# Redesigning a minibinder against a Streptomyces DUF6233 domain-containing protein

The target was a DUF6233 domain-containing protein from Streptomyces.

Target sequence: MARRPAPRMPDWKLEVHRTGYGPRPFRVHVGHCPDAHGEELTRQEALRLLADGIEACPFCGPDRELRIDGAA

Starting minibinder: SREEEEYLERLFRRFREGALREGYSEEDIREFWEEYRRHALENGIAFYDIDLGEPFRLSVREFREYLRRKRSEAILEYFLEHLMEIFRAMQQ

Predicted starting complex, target first:
């Protein structure tokens, strides 16, 4: 059988919490964060959310990782 | 708290058992868990309730109580498998 490529972990994810007005963004994560259960994000979406004031997860440090990813 | 640390130790034993079965080393398993344990004590546990289809974040003590009230091994099993998926990805 032909070997299938392994699925890649998404690079970024959004943690949301349910509120009375529906789900609300809570934190941006690196995709392999233990706390990351939410929607996949593109790099630009992650940057937009951080610029809008959504917290970067203190454990996985997506703000640092986004800087490293963009510097290349 | 001491109670939260003891509960995390119980979770560690289950995680470790699974990771050893997959052939990972004691050293890598403990290194991963020490970082996660510290994070969980400071920030709580983020998990997915597969019965409700929703994510939550609770303190370690509240997570233990939540699982007890739900009487659901499936939520705990999903949580541990999620941690295993993260660990596997980090080892690659």

Every structure and outcome below was predicted by computer, and none was measured.

## Step 1: A46N

Binder Ala46, in the first strand, rested against target Asp35 and made a backbone hydrogen bond to target His37. Our calculations indicated that A46N strongly disfavored complex formation. The variant had no reliable docked arrangement. Asparagine's short, polar side chain may have fitted poorly beside that backbone pairing.

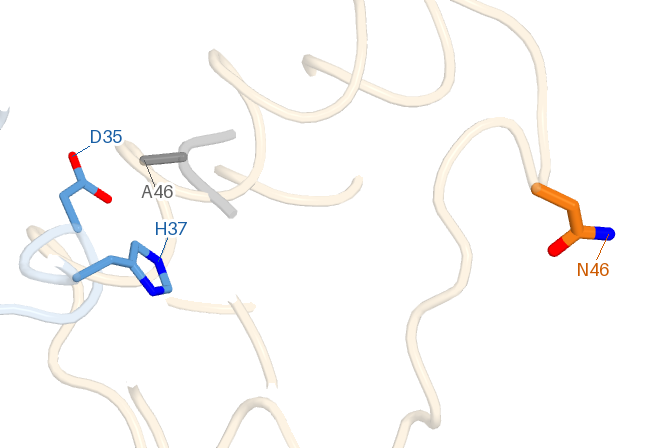
A46N overlaid on the earlier pose near target Asp35 and His37, with the old side chain gray, the new one orange and target residues blue. The close-ups each come from a single predicted structure, whose polar contacts are dashed; the discussion ignores those that don't recur across predictions.

## Step 2: E35R

Binder Glu35, in the second helix, lay against target Phe59. The E35R variant was predicted to bind much more tightly than the starting design. Arginine kept the ring contact and added a hydrogen bond to the Phe59 backbone, probably because it has both a long stem for packing and a tip that donates hydrogen bonds. This design became the incumbent.

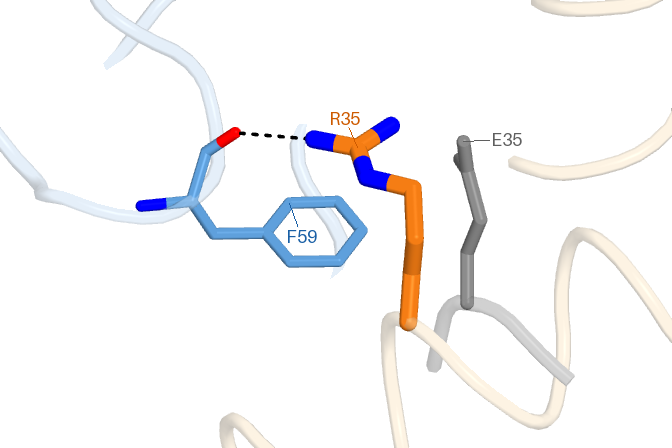
E35R beside target Phe59.

## Step 3: R35Y

Next, tyrosine replaced the binder's new Arg35, which both packed against target Phe59 and bonded to its backbone. With R35Y, predicted binding weakened sharply. No dependable pose emerged, suggesting that a rigid ring could not reproduce arginine's reach, even with a hydroxyl at its tip.

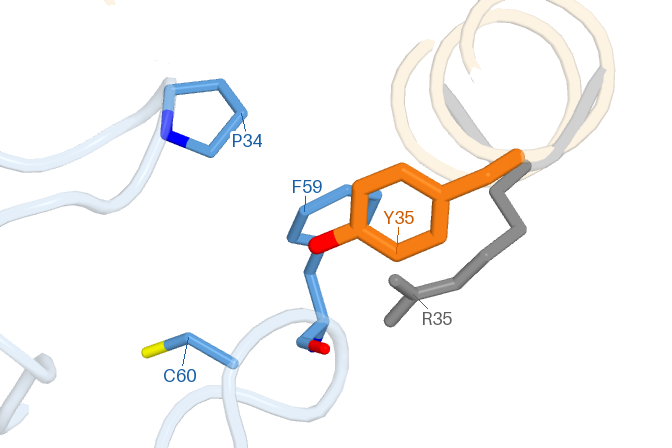
R35Y overlaid on the earlier pose near target Pro34, Phe59 and Cys60.

## Step 4: R35F

Phenylalanine was tried in place of the same arginine, facing target Phe59. The computed verdict on R35F was much worse than the incumbent. Again the binder could not be placed with confidence. Pairing aromatic rings can look attractive, but this side chain had no way to supply the hydrogen bond. Arg35 stayed.

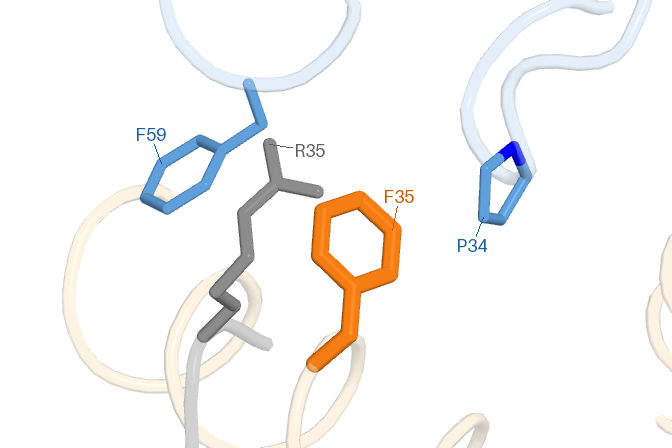
R35F near target Pro34 and Phe59.

## Step 5: L83K

Binder Leu83, in the fourth helix, packed against target Pro34. The model indicated that L83K heavily disfavored the complex. It gave no trustworthy binding geometry. A proline ring offers a nonpolar surface, and putting a charge against it probably cost hydration with little in return.

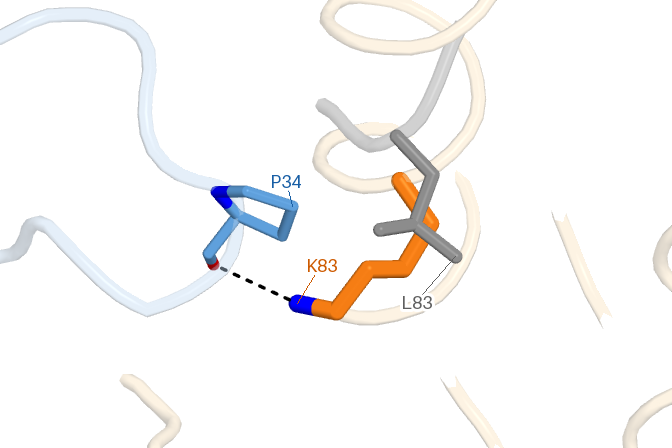
L83K beside target Pro34.

## Step 6: R57K

Binder Arg57, in the second strand, formed salt bridges with target Glu15 and Asp35 and leaned on His17 and Phe26, despite the like charge of target Arg27 nearby. R57K was expected to bind far more loosely than the incumbent. Its pose was uncertain even though the charge was conserved. Lysine's compact amine likely could not span the acids as arginine's broad guanidinium group did.

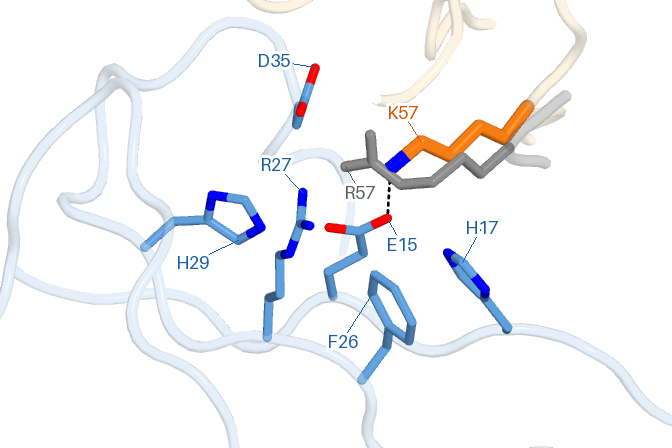
R57K among target Glu15, His17, Phe26, Arg27, His29 and Asp35.

## Step 7: R35M

Methionine took the place of binder Arg35, with its packing and backbone hydrogen bond at target Phe59. With R35M, modelled binding fell steeply. Methionine still lay against the ring, but the hydrogen bond was gone. Elsewhere, binder His39 gained packing on target Asp35, while binder Arg57 lost touch with target His17 and Phe26. Flexibility and packing alone seemed insufficient at this position.

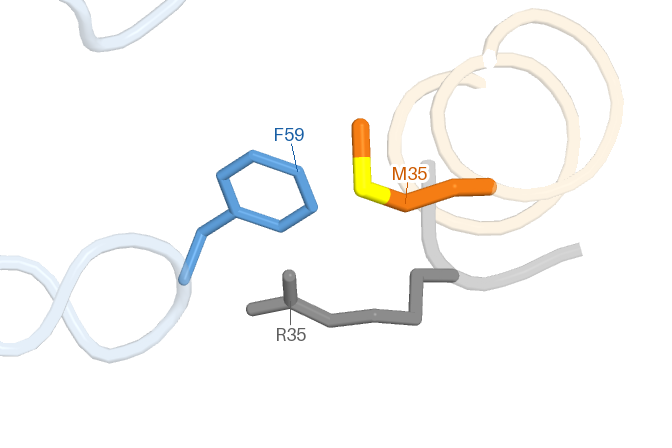
R35M beside target Phe59.

## Step 8: L83I

Binder Leu83, on target Pro34, was exchanged for its isomer. The prediction for L83I was essentially no difference. Isoleucine covered the same proline, so nonpolar character appeared to matter more than the exact branching. The incumbent kept leucine.

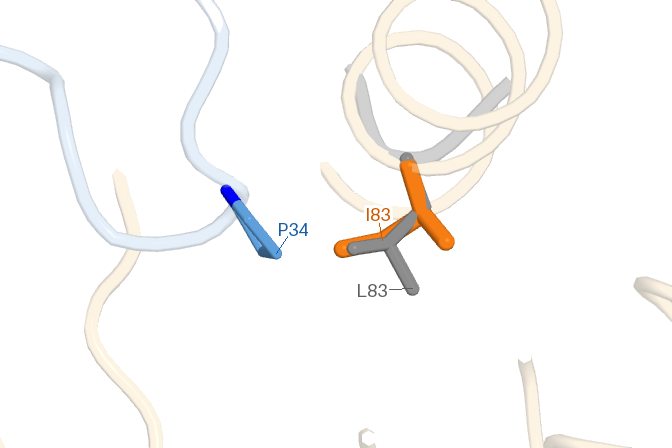
L83I beside target Pro34.

## Step 9: A89T

Binder Ala89, late in the fourth helix, only grazed target His32. Our calculations indicated that A89T was roughly neutral toward complex formation. The larger threonine did pack against the histidine, but this extra contact was apparently worth little, and the substitution was not kept.

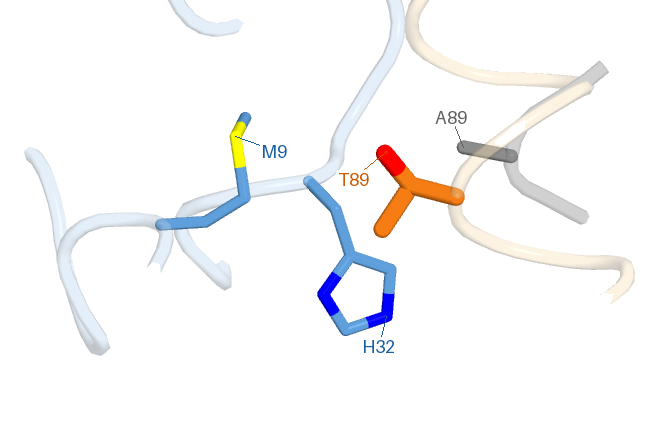
A89T near target Met9 and His32.

## Step 10: F32R

Binder Phe32, in the second helix, made only glancing contact with target Phe59. The F32R variant was predicted to be a much weaker binder than the incumbent. No convincing complex was found. So faint a contact hardly explains the loss, though the ring may have supported the binder's own fold or a nonpolar patch that suited a charge poorly.

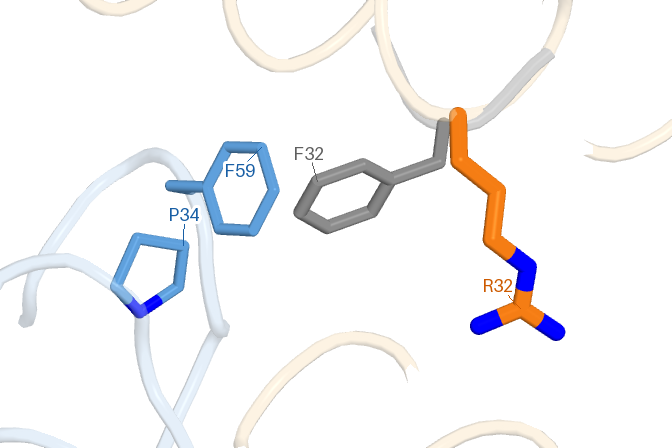
F32R overlaid on the earlier pose near target Pro34 and Phe59.

## Step 11: H82N

Binder His82, in the fourth helix, hydrogen-bonded to the backbone of target Pro34 and packed against both that proline and His37. With H82N, computed binding dropped markedly. Asparagine merely brushed those residues and lost the hydrogen bond. An amide can mimic some of histidine's polar chemistry, but it probably lacked the reach and flat ring surface used here.

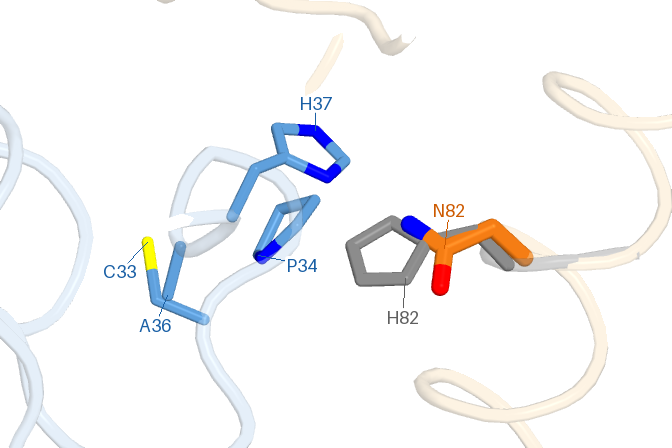
H82N near target Cys33, Pro34, Ala36 and His37.

## Step 12: I86G

Binder Ile86, a helical turn beyond His82, sat against the target loop at His32, Cys33 and Pro34. The predicted call on I86G was better than the incumbent.

Glycine itself scarcely reached target His32 and Pro34, but contacts grew elsewhere. Binder Phe32 and Tyr36 now packed on target Phe59, and binder His82 added a hydrogen bond to the backbone of target Ala36, although binder Arg57 lost its contact with target Phe26. Removing the bulky side chain may have let the helices settle more snugly, outweighing glycine's usual cost to helix stability. The design carrying E35R+I86G became the incumbent.

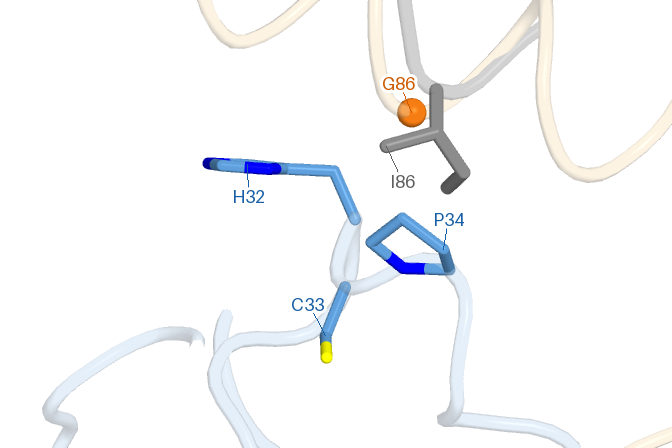
I86G beside target His32, Cys33 and Pro34.

## Step 13: F47L

Binder Phe47, in the first strand, had just a marginal contact with target His37. Our calculations indicated that F47L strongly disfavored complex formation. Leucine touched the histidine just as lightly, so the contacts did not explain the result. The ring may have helped hold the strand in place within the binder.

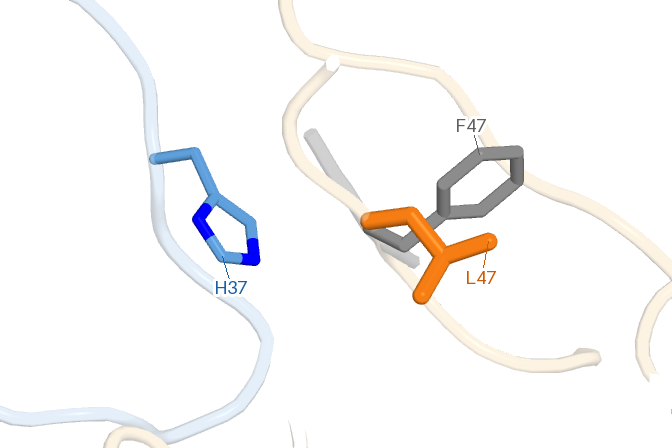
F47L near target His37.

## Step 14: Y36A

Binder Tyr36, in the second helix, packed against target Phe59 in the incumbent. Y36A was modelled as a far looser binder. Alanine still contacted Phe59, but the pose shifted and binder Met90 came away from target His32. The large ring likely helped set how the binder sat on the target.

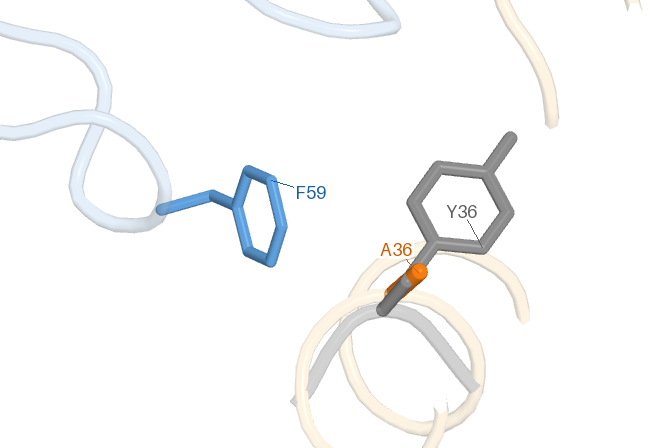
Y36A near target Phe59, with the previous binder overlaid on the new pose.

## Step 15: A46R

Binder Ala46, still against target Asp35 and backbone-bonded to His37, was changed to arginine. With A46R, predicted binding held about steady. Arginine packed on target Glu15 and Asp35 and formed a salt bridge with Glu15, but the bond to His37 was no longer seen. Gain and loss may have cancelled. Bulk alone therefore seemed an unlikely reason for asparagine's earlier result, though that came in a different background. Alanine stayed.

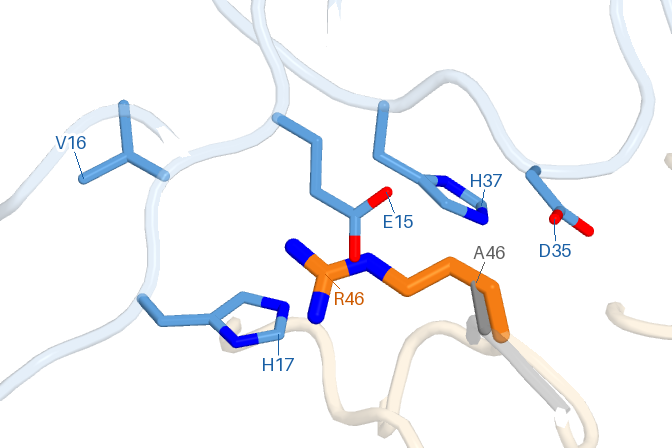
A46R near target Glu15, Val16, His17, Asp35 and His37.

## Step 16: R57E

This substitution reversed the charge of binder Arg57, which bridged target Glu15 and Asp35, packed on His17 and lay close to Arg27. The computed verdict on R57E was far worse. No credible pose remained. Repulsion from the target's acids probably outweighed any attraction to its Arg27, and the earlier lysine result suggested that arginine's shape mattered as well as its charge.

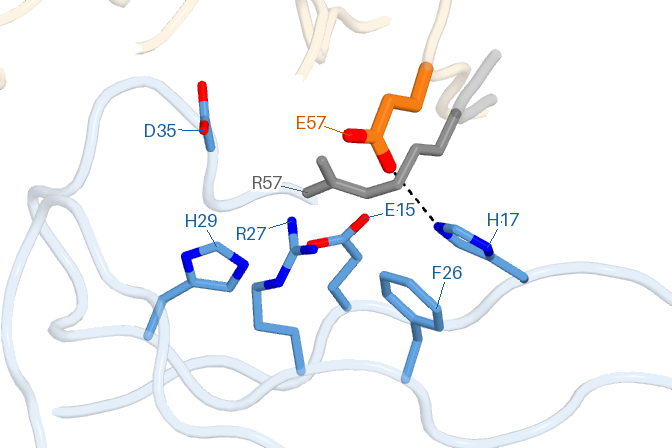
R57E among target Glu15, His17, Phe26, Arg27, His29 and Asp35.

## Step 17: F32Y

Binder Phe32 had packed against target Phe59 since the I86G substitution. The model indicated that F32Y neither favored nor disfavored the complex appreciably. Tyrosine preserved that packing, while binder Arg57 regained target Phe26 and binder Met90 lost target Phe59. Unlike arginine, it retained an aromatic ring, which was probably what the position needed. The incumbent was unchanged.

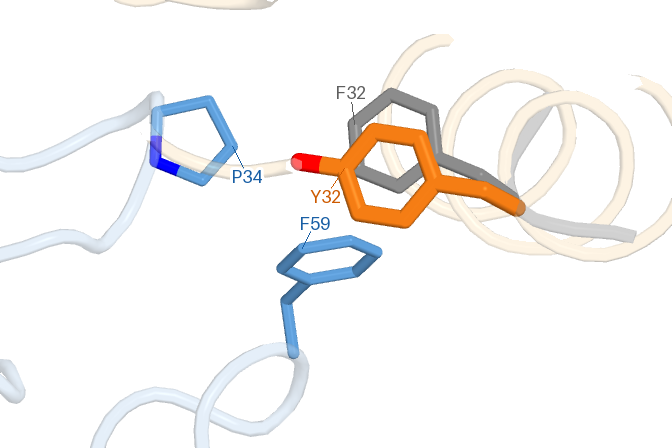
F32Y near target Pro34 and Phe59.

## Step 18: Y36G

Glycine replaced binder Tyr36, the aromatic neighbor of Arg35 on target Phe59. Y36G was predicted to bind much less tightly than the incumbent. The variant had no well-defined placement. As with alanine, losing the ring was the likely cause, and glycine may also have loosened the helix.

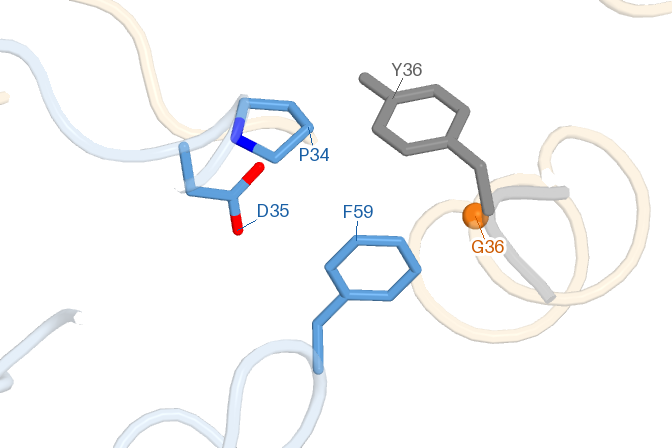
Y36G overlaid on the earlier pose near target Pro34, Asp35 and Phe59.

## The final design: E35R+I86G

The best design carried E35R+I86G. It had a confidently modelled interface and was predicted to bind far better than the starting minibinder.

Final sequence: SREEEEYLERLFRRFREGALREGYSEEDIREFWERYRRHALENGIAFYDIDLGEPFRLSVREFREYLRRKRSEAILEYFLEHLMEGFRAMQQ

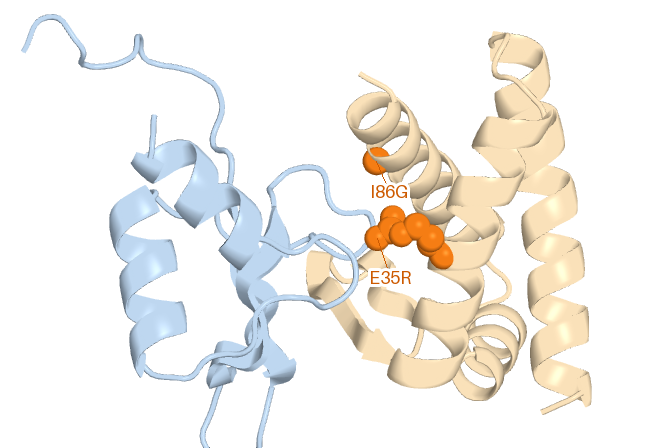
The final complex, with the target pale blue, the binder pale orange and the positions changed from the start as orange spheres.

## What this target wants

Around target Phe59, the predictions favored aromatic rings at binder positions 32 and 36, with either phenylalanine or tyrosine at 32. Position 35 did best with arginine, which both packed and reached the target backbone. Binder His39 and Met90 also lined this patch but were never varied.

Along the target loop from His32 to His37, the predictions favored histidine at binder position 82, leucine or isoleucine at 83, and glycine over isoleucine at 86. Binder position 46 accepted alanine or arginine, and 47 preferred phenylalanine to leucine. Facing target Glu15 and Asp35, binder position 57 called for arginine.

The binder changes to avoid, by these predictions, were charges at 32 or 83, rings or methionine at 35, tiny residues at 36, asparagine at 46 or 82, and lysine or glutamate at 57. Extra contact was no guarantee of progress: a new salt bridge left predicted binding level, while removing a side chain improved it.